# Design review: a minibinder for a bacterial HPt domain

The site on this bacterial HPt domain-containing protein poses a problem of mixed chemistry. Its helices expose leucine, valine and methionine among many arginines and several acidic residues, so a binder has to cover nonpolar surface while accommodating charges of both signs.

Target sequence: MALEGNGLVFSSSRLLRLAEDVESDAVAISYAAMFLRLLPERVGRILSAVREQDIPAALDAVLSLRVRAHMVGGLAMERDCRTLEANLRSGDFAAAARSAGEVAKDCLPLTRALEEFLRGWQDLEDSKRKQP

Starting binder, 77 residues: MTIEEFLKKLGINDDDEIKAYAILLKKIFKKDPKEILKIKIKDKKEAKKILKKFLKVIDYDKSFTDEEIDTLISRLD

Folding the sequences together gives this model.
Amino acid sequence: MALEGNGLVFSSSRLLRLAEDVESDAVAISYAAMFLRLLPERVGRILSAVREQDIPAALDAVLSLRVRAHMVGGLAMERDCRTLEANLRSGDFAAAARSAGEVAKDCLPLTRALEEFLRGWQDLEDSKRKQP
Amino acid sequence: MTIEEFLKKLGINDDDEIKAYAILLKKIFKKDPKEILKIKIKDKKEAKKILKKFLKVIDYDKSFTDEEIDTLISRLD
């Protein structure tokens, strides 16, 4: 029985592809670590812009986060960013506020998944450098 | 405006992000990343073309519409 992908938060495939594309695991690991460090500020910027109904600022912030979520394999966050964008473009501010809340709720599960993946990935990188 | 200034106007201000994106841009410009960051972009039409190519490099071109690209490009003014 295949477990449904409902609540699937993270896929490692995008970061592994990034590492291949930049020809460095360390660069890809550093990118993902910086994504996590900046995530609270970026979500905060979305929430503020939505609360103030500053549509241009909110659209810019959500599109920017969506690209980064795609890059790190943050599947739920990417999907919720799409929903927020749609609600902002339609002018449905109540729906936009709810959607922004969903993006904020995505932070903790993604952080947990990504930190666990990065920990394992960094340990593998460290073991390669510690050969005799 | 330079490629580096373009990235910063798109909210890519962290050195680790700029480094990763400059390396990805090698697939488009085929130069050293530090030299890529110095390349001049003539106008919004060229900036849009570069953004479309970048989205293709990261496998996101089919999930990103022209309207969404225009929203990001509108920040360059």

All structures and binding effects described here come from computation, and none from experiment. Each mutant is built on and compared with the reference, meaning the best design up to that point.

## The 59 loop and helix 5

The first swap, D59L, replaces a binder loop aspartate that forms salt bridges with target R14 and R17. With it in place, the binder is predicted to underperform the reference by a wide margin. The leucine rests against target H70, but both bridges go, as do hydrogen bonds from binder I58 to target R14 and from binder Y60 to target R66. In this setting, a nonpolar contact seems a poor trade for that polar network.

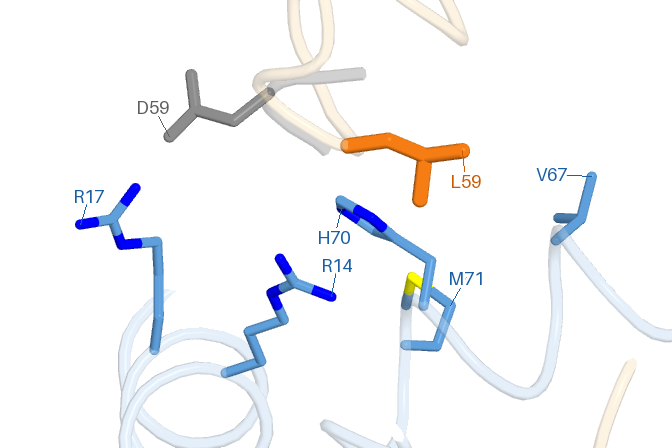
D59L near target R14, R17 and H70, with the old side chain in gray, the new one in orange and target residues in blue. In every panel, a dashed line is a polar contact in that particular model; a bond that most other predictions lack is treated as absent in the text.

L72F enlarges a helix 5 leucine that lies against target L63. Compared with the reference, this mutant shows a loss of predicted affinity. The ring keeps the same partner and finds no other, while binder E68 loses its packing against target E85. The added bulk may shift the helix without adding useful contact.

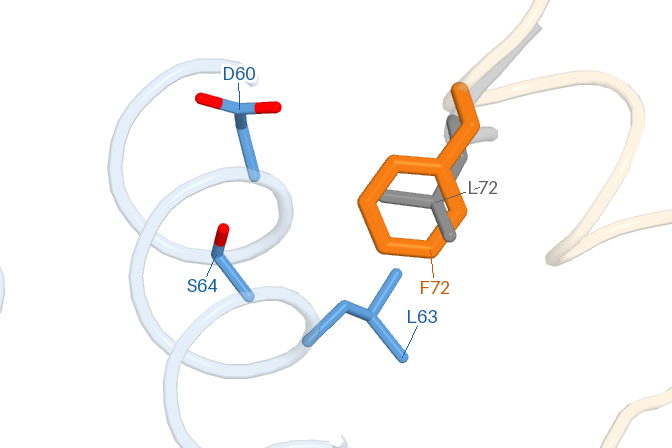
L72F beside target D60, L63 and S64.

E68Q removes the charge from a helix 5 glutamate that touches target L63, pairs with target R66 and sits against the likewise negative target E85. I'd call it a winner for predicted binding. Glutamine keeps the packing and hydrogen-bonds to E85, and binder D16 gains contact with target S30. Relief of the repulsion probably outweighs the lost salt bridge. E68Q is carried forward in the new reference.

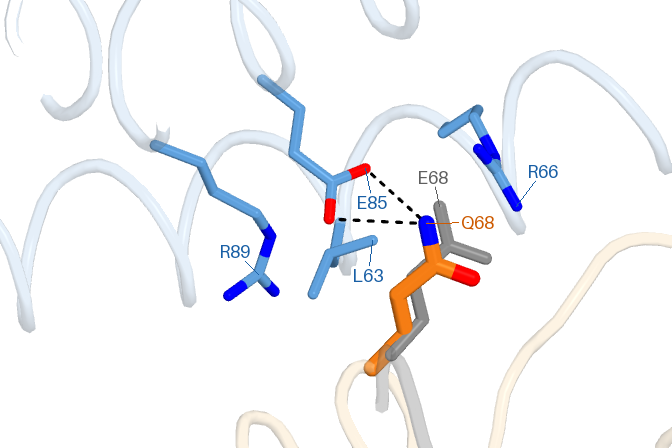
E68Q among target L63, R66, E85 and R89.

## Helix 2 and the interface loops

Y21I+L24F+F64Y alters three packing residues. In helix 2, binder Y21 leans on and hydrogen-bonds to target Y31, and binder L24 covers target L18 and V22. The binder's loop residue F64 lies across target L63, R66 and V67. With these swaps, the binder is predicted to fall far short of the reference.

Binder F24 extends to target Y31 and M71, and binder Y64 adds hydrogen bonds to the target backbone. However, I21 has no stable partner, and binder G11 loses its backbone hydrogen bond to target R68. Removing the tyrosine at 21 is a plausible cause, though no mutant isolates it.

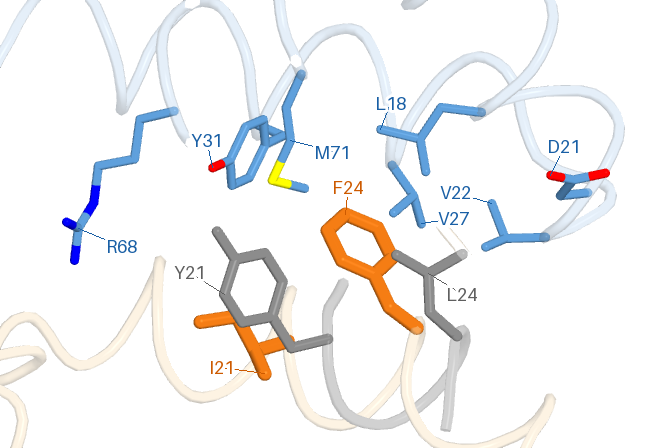
L24F and Y21I with target L18, V22, Y31 and M71.

I23Q+L24H+R75A puts polar groups where binder I23 and L24 cover target L18, V22 and V27, and truncates the helix 5 arginine paired with target D60. Relative to the reference, the mutant shows a large loss of computed affinity. It cannot be placed reliably on the target, so its contacts are unknown. Weakening a hydrophobic patch while deleting a salt bridge may remove too much support.

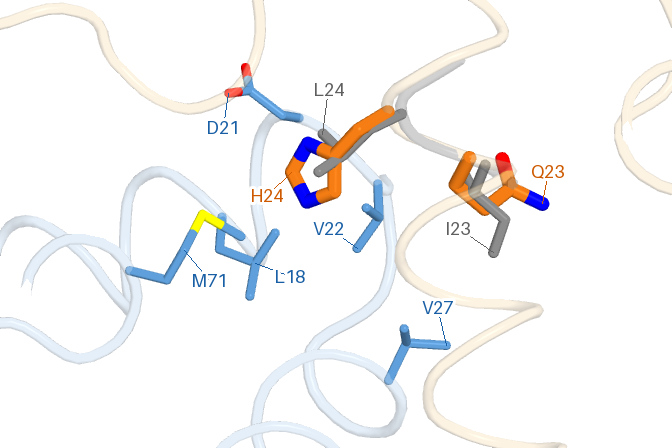
L24H and I23Q, laid onto the reference pose, near target L18, V22 and V27.

G11E+D16L+D59Y redistributes the binder's acidic groups. G11 bonds through its backbone to target R68, D16 touches target S30 and M34 and pairs with R37, and D59 pairs here with target R17. I'd call the combination a heavy loser for predicted binding.

Binder E11 gains a bridge to target R45 but approaches the negative target D60, and binder L16 retains only S30. Binder Y59 meets target V67, H70 and the R66 backbone, while its neighbour Y60 loses hold of R66 and V67. Both the missing aspartate bridges and competition between the tyrosines could contribute.

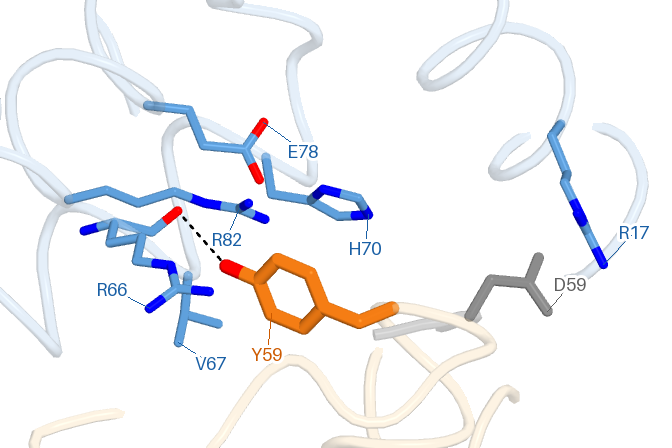
D59Y with target R17, R66, V67 and H70.

## Helices 2 and 5 against the nonpolar patches

I23L+T71I+R75K involves both helices. Binder I23 contacts target V22 and V27, binder T71 touches target L59 and L63 and hydrogen-bonds to R89, and binder R75 pairs with target D60. With these swaps in place, the binder is predicted to outperform the reference.

Leucine keeps both valine contacts, and lysine keeps the D60 bridge despite lying near target R45. Binder I71 gives up the hydrogen bond and spreads over target L59, D60 and L63. Fuller nonpolar coverage may explain the gain, but the credit belongs to the set, and all three swaps join the reference.

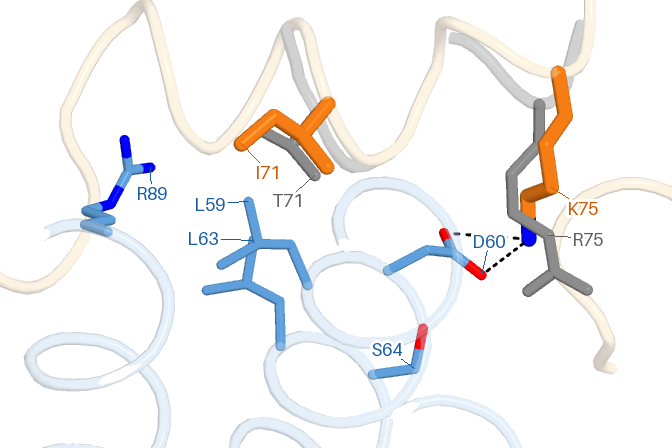
T71I and R75K facing target L59, D60, L63 and R89.

Q68K puts a positive charge where binder glutamine touches target L63 and hydrogen-bonds to target E85. Against the reference, the mutant shows a drop in modelled affinity. Lysine forms a salt bridge with E85 but also comes close to target R66. Since this position lies between opposite charges, either charged side chain meets some repulsion, which probably explains the preference for glutamine.

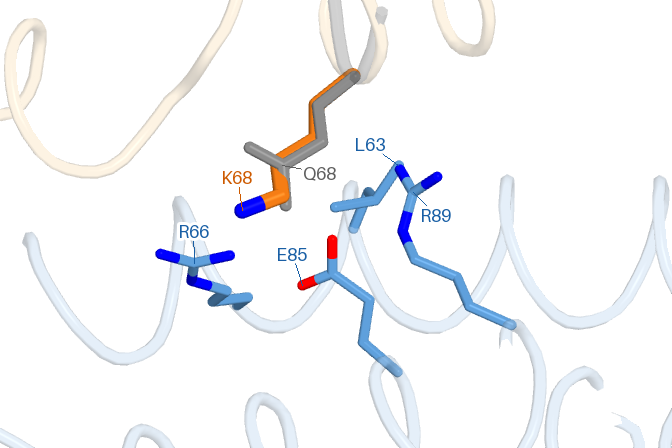
Q68K among target L63, R66, E85 and R89.

L23V shortens the helix 2 residue that spans target V22 and V27. I'd call it a loser for predicted binding. Valine reaches only V22. Elsewhere, binder Y21 gains target M71, but binder D14 leaves target L38 and binder I58 loses its backbone bond to target R14. Position 23 appears to need enough length to cover both valines.

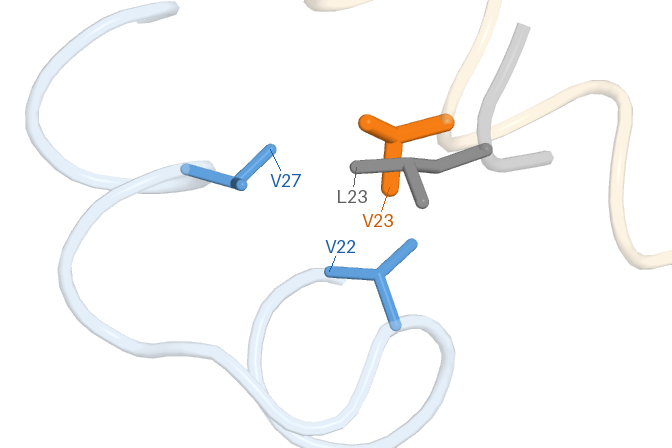
L23V opposite target V22 and V27.

## The surface around target L63 and the arginines

F64I removes the binder ring that lies over target L63, R66 and V67. With this swap, the binder roughly matches the reference in predicted binding, and the reference stays. Isoleucine only grazes those residues, and binder I58 and Y60 each lose some packing, while binder K75 is no longer close to target R45. The contacts do not readily explain why this costs so little.

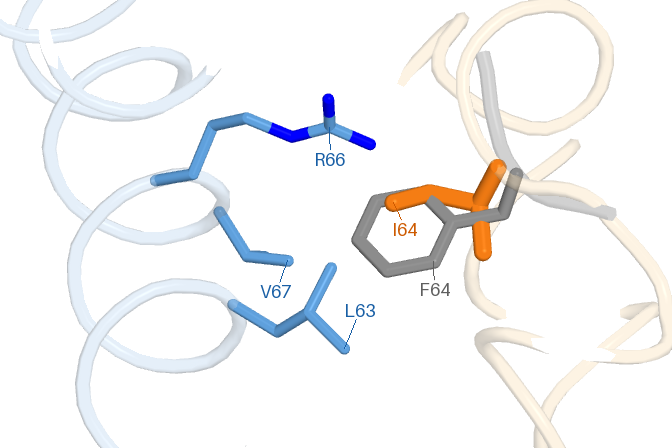
F64I over target L63, R66 and V67.

D14F+Q68E+L72W adds two aromatic residues and restores an acid. Binder D14 touches target M34 and L38 and pairs with R37, binder Q68 hydrogen-bonds to target E85, and both Q68 and L72 contact target L63. Compared with the reference, the mutant shows a steep loss of predicted affinity.

Binder F14 keeps the packing, but neither it nor binder D16 now bridges to R37. Binder W72 adds target V67, and binder E68 pairs with target R66 and R89 while again lying near E85. The earlier single swap at 68 suggests that glutamate bears part of the cost, and the lost R37 bridges may add to it.

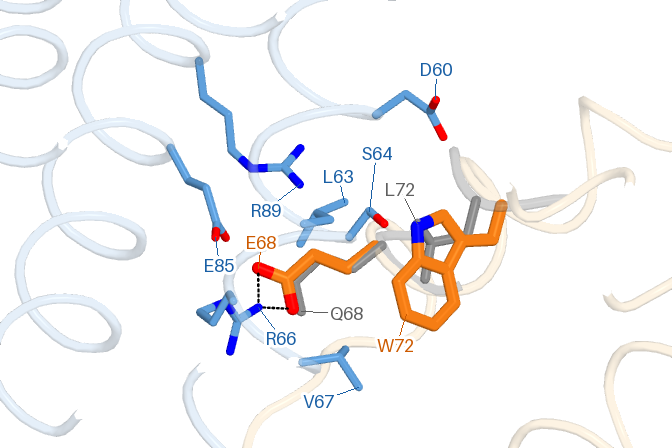
Q68E and L72W with target L63, R66, V67, E85 and R89.

In I12V+E17K+S63D, the outgoing isoleucine only brushes target R68. Binder E17 sits against target Y31 and M34 and bridges to R42 and R68, while binder S63 hydrogen-bonds to target R82 and, through its backbone, R66. I'd expect this set to be a severe loser for binding. No dependable binding arrangement emerges. A lysine facing two arginines is the likeliest problem, although the other swaps cannot be cleared.

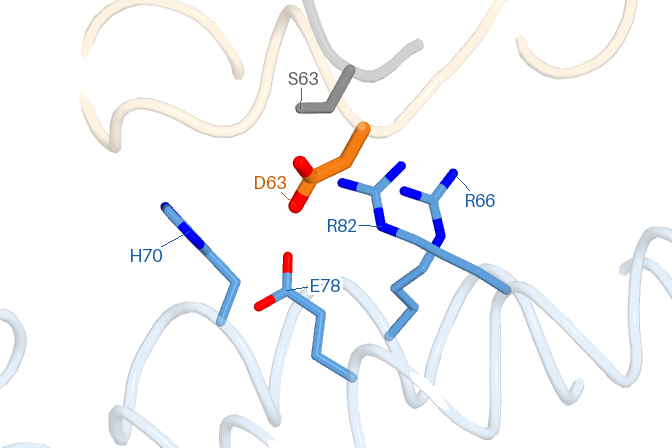
S63D, laid onto the reference pose, near target R66, H70, E78 and R82.

## The loop from 59 to 64 and the binder helices

D59L+Y60G+L72F repeats two earlier swaps and removes a tyrosine. Binder D59 pairs with target R14 and R17, and binder L72 touches target L63. Binder Y60 lies against target R66, V67, H70 and E78, hydrogen-bonding to R66 and E78. With all three swaps, the binder is predicted to perform about as well as the reference, which is retained.

Binder L59 meets H70, G60 makes no lasting contact, and F72 now covers target D60, L63 and S64. Binder K19, L24 and I58 pick up target V27, M71 and V67, respectively. Glycine may let the binder settle differently and absorb two swaps that were harmful alone, but the reference has also changed since those mutants.

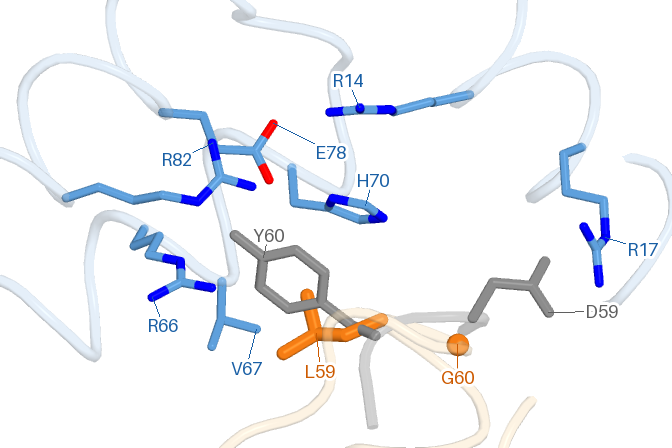
Y60G and D59L with target R14, R17, R66, H70 and E78.

E17R+V57I+F64S replaces the binder glutamate paired with target R42 and R68, a helix 4 valine that skims target R17 and D21, and the ring over target L63, R66 and V67. Relative to the reference, computed affinity falls sharply. The modelled complex is too uncertain to read contacts from. As with lysine, a positive charge at binder position 17 probably meets repulsion, and serine at 64 may also leave nonpolar surface uncovered.

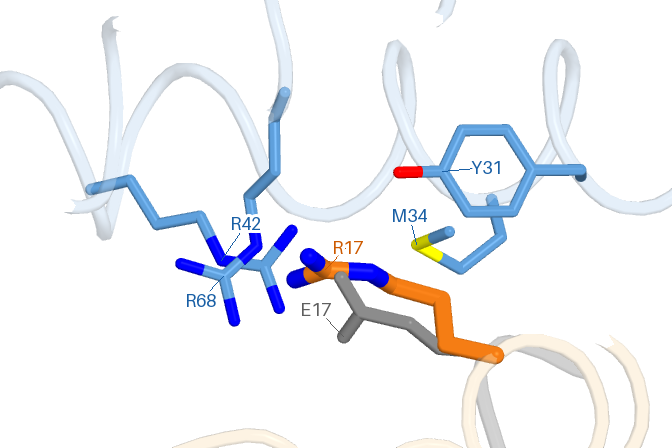
E17R, laid onto the reference pose, near target Y31, M34, R42 and R68.

L24I+F64I+I71T reshapes three hydrophobic contacts. Binder L24 touches target L18, D21 and V22, binder F64 covers target L63, R66 and V67, and binder I71 meets target L59, D60 and L63. I'd call this mutant a loser for modelled binding. I24 keeps only L18, I64 makes just glancing contact, and T71 loses D60. Binder G11 also loses its bond to target R68. Because F64I alone is about neutral, thinner packing at 24 or 71, or the combination, is the likely cause.

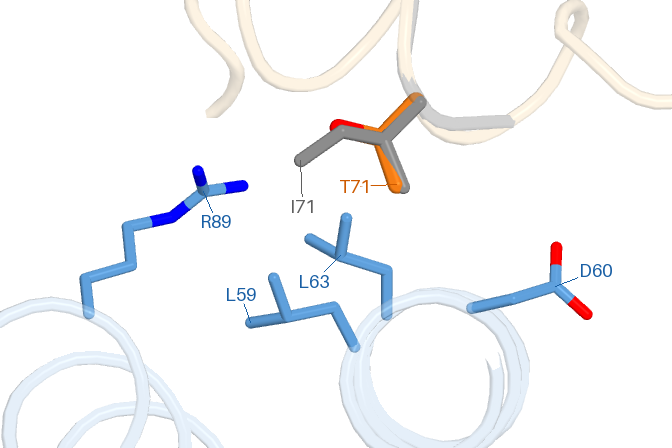
I71T facing target L59, D60, L63 and R89.

K27N+V57Y+Y60E replaces the helix 2 lysine paired with target D21, the valine at the fringe of target R17 and D21, and the tyrosine bonded to target R66 and E78. With these swaps, the binder is predicted to trail the reference badly.

Binder N27 and Y57 both hydrogen-bond to D21, the former to its backbone. Binder E60 bridges to target R14 and R17 and bonds to H70, while binder D16 loses target R37 and binder I58 loses its bond to target R14. The new polar contacts may draw the binder into a less favorable position.

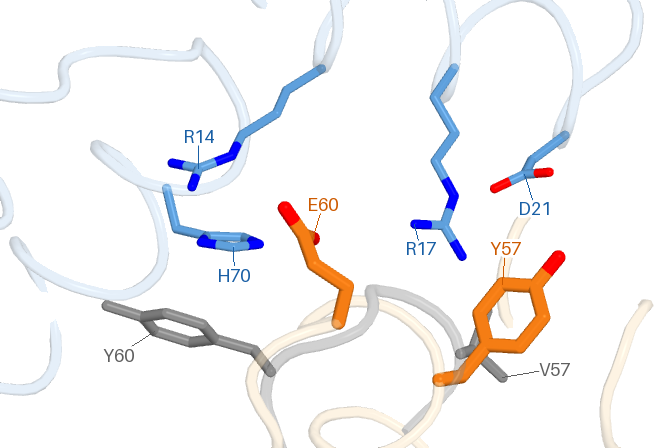
Y60E and V57Y near target R14, R17, D21 and H70, with the old binder laid onto the new pose.

## The whole interface

The best design carries I23L+E68Q+T71I+R75K and is predicted to bind far better than the starting binder, with a confidently modelled interface.

Final sequence: MTIEEFLKKLGINDDDEIKAYALLLKKIFKKDPKEILKIKIKDKKEAKKILKKFLKVIDYDKSFTDEQIDILISKLD

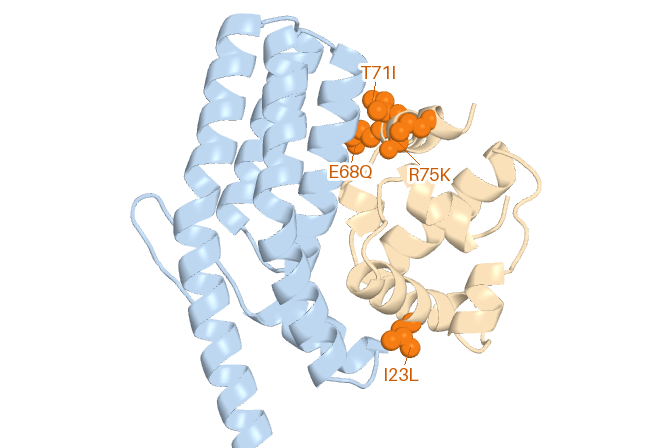
The final complex, with the target in pale blue, the binder in pale orange and the side chains that differ from the start as orange spheres.

The predictions favor acidic binder residues facing the target's arginines: D14 and D16 at target R37, E17 at target R42 and R68, and D59 at target R14 and R17. Binder position 68, between target R66 and E85, does best with neutral, hydrogen-bonding glutamine.

For packing, they favor binder leucines at 23 and 24 over target L18, V22 and V27, binder Y21 against target Y31, and binder I71 and L72 around target L63, with binder K75 pairing to target D60. Much of this evidence comes from combined swaps. The ring at binder position 64 appears replaceable by isoleucine, and the needs of 59, 60 and 72 seem to depend on their surroundings.

The predictions argue against a positive charge at binder position 17, either charge at 68, and short or polar side chains on the helix 2 hydrophobic patch. They also give no support to adding aromatic bulk just to make more contact.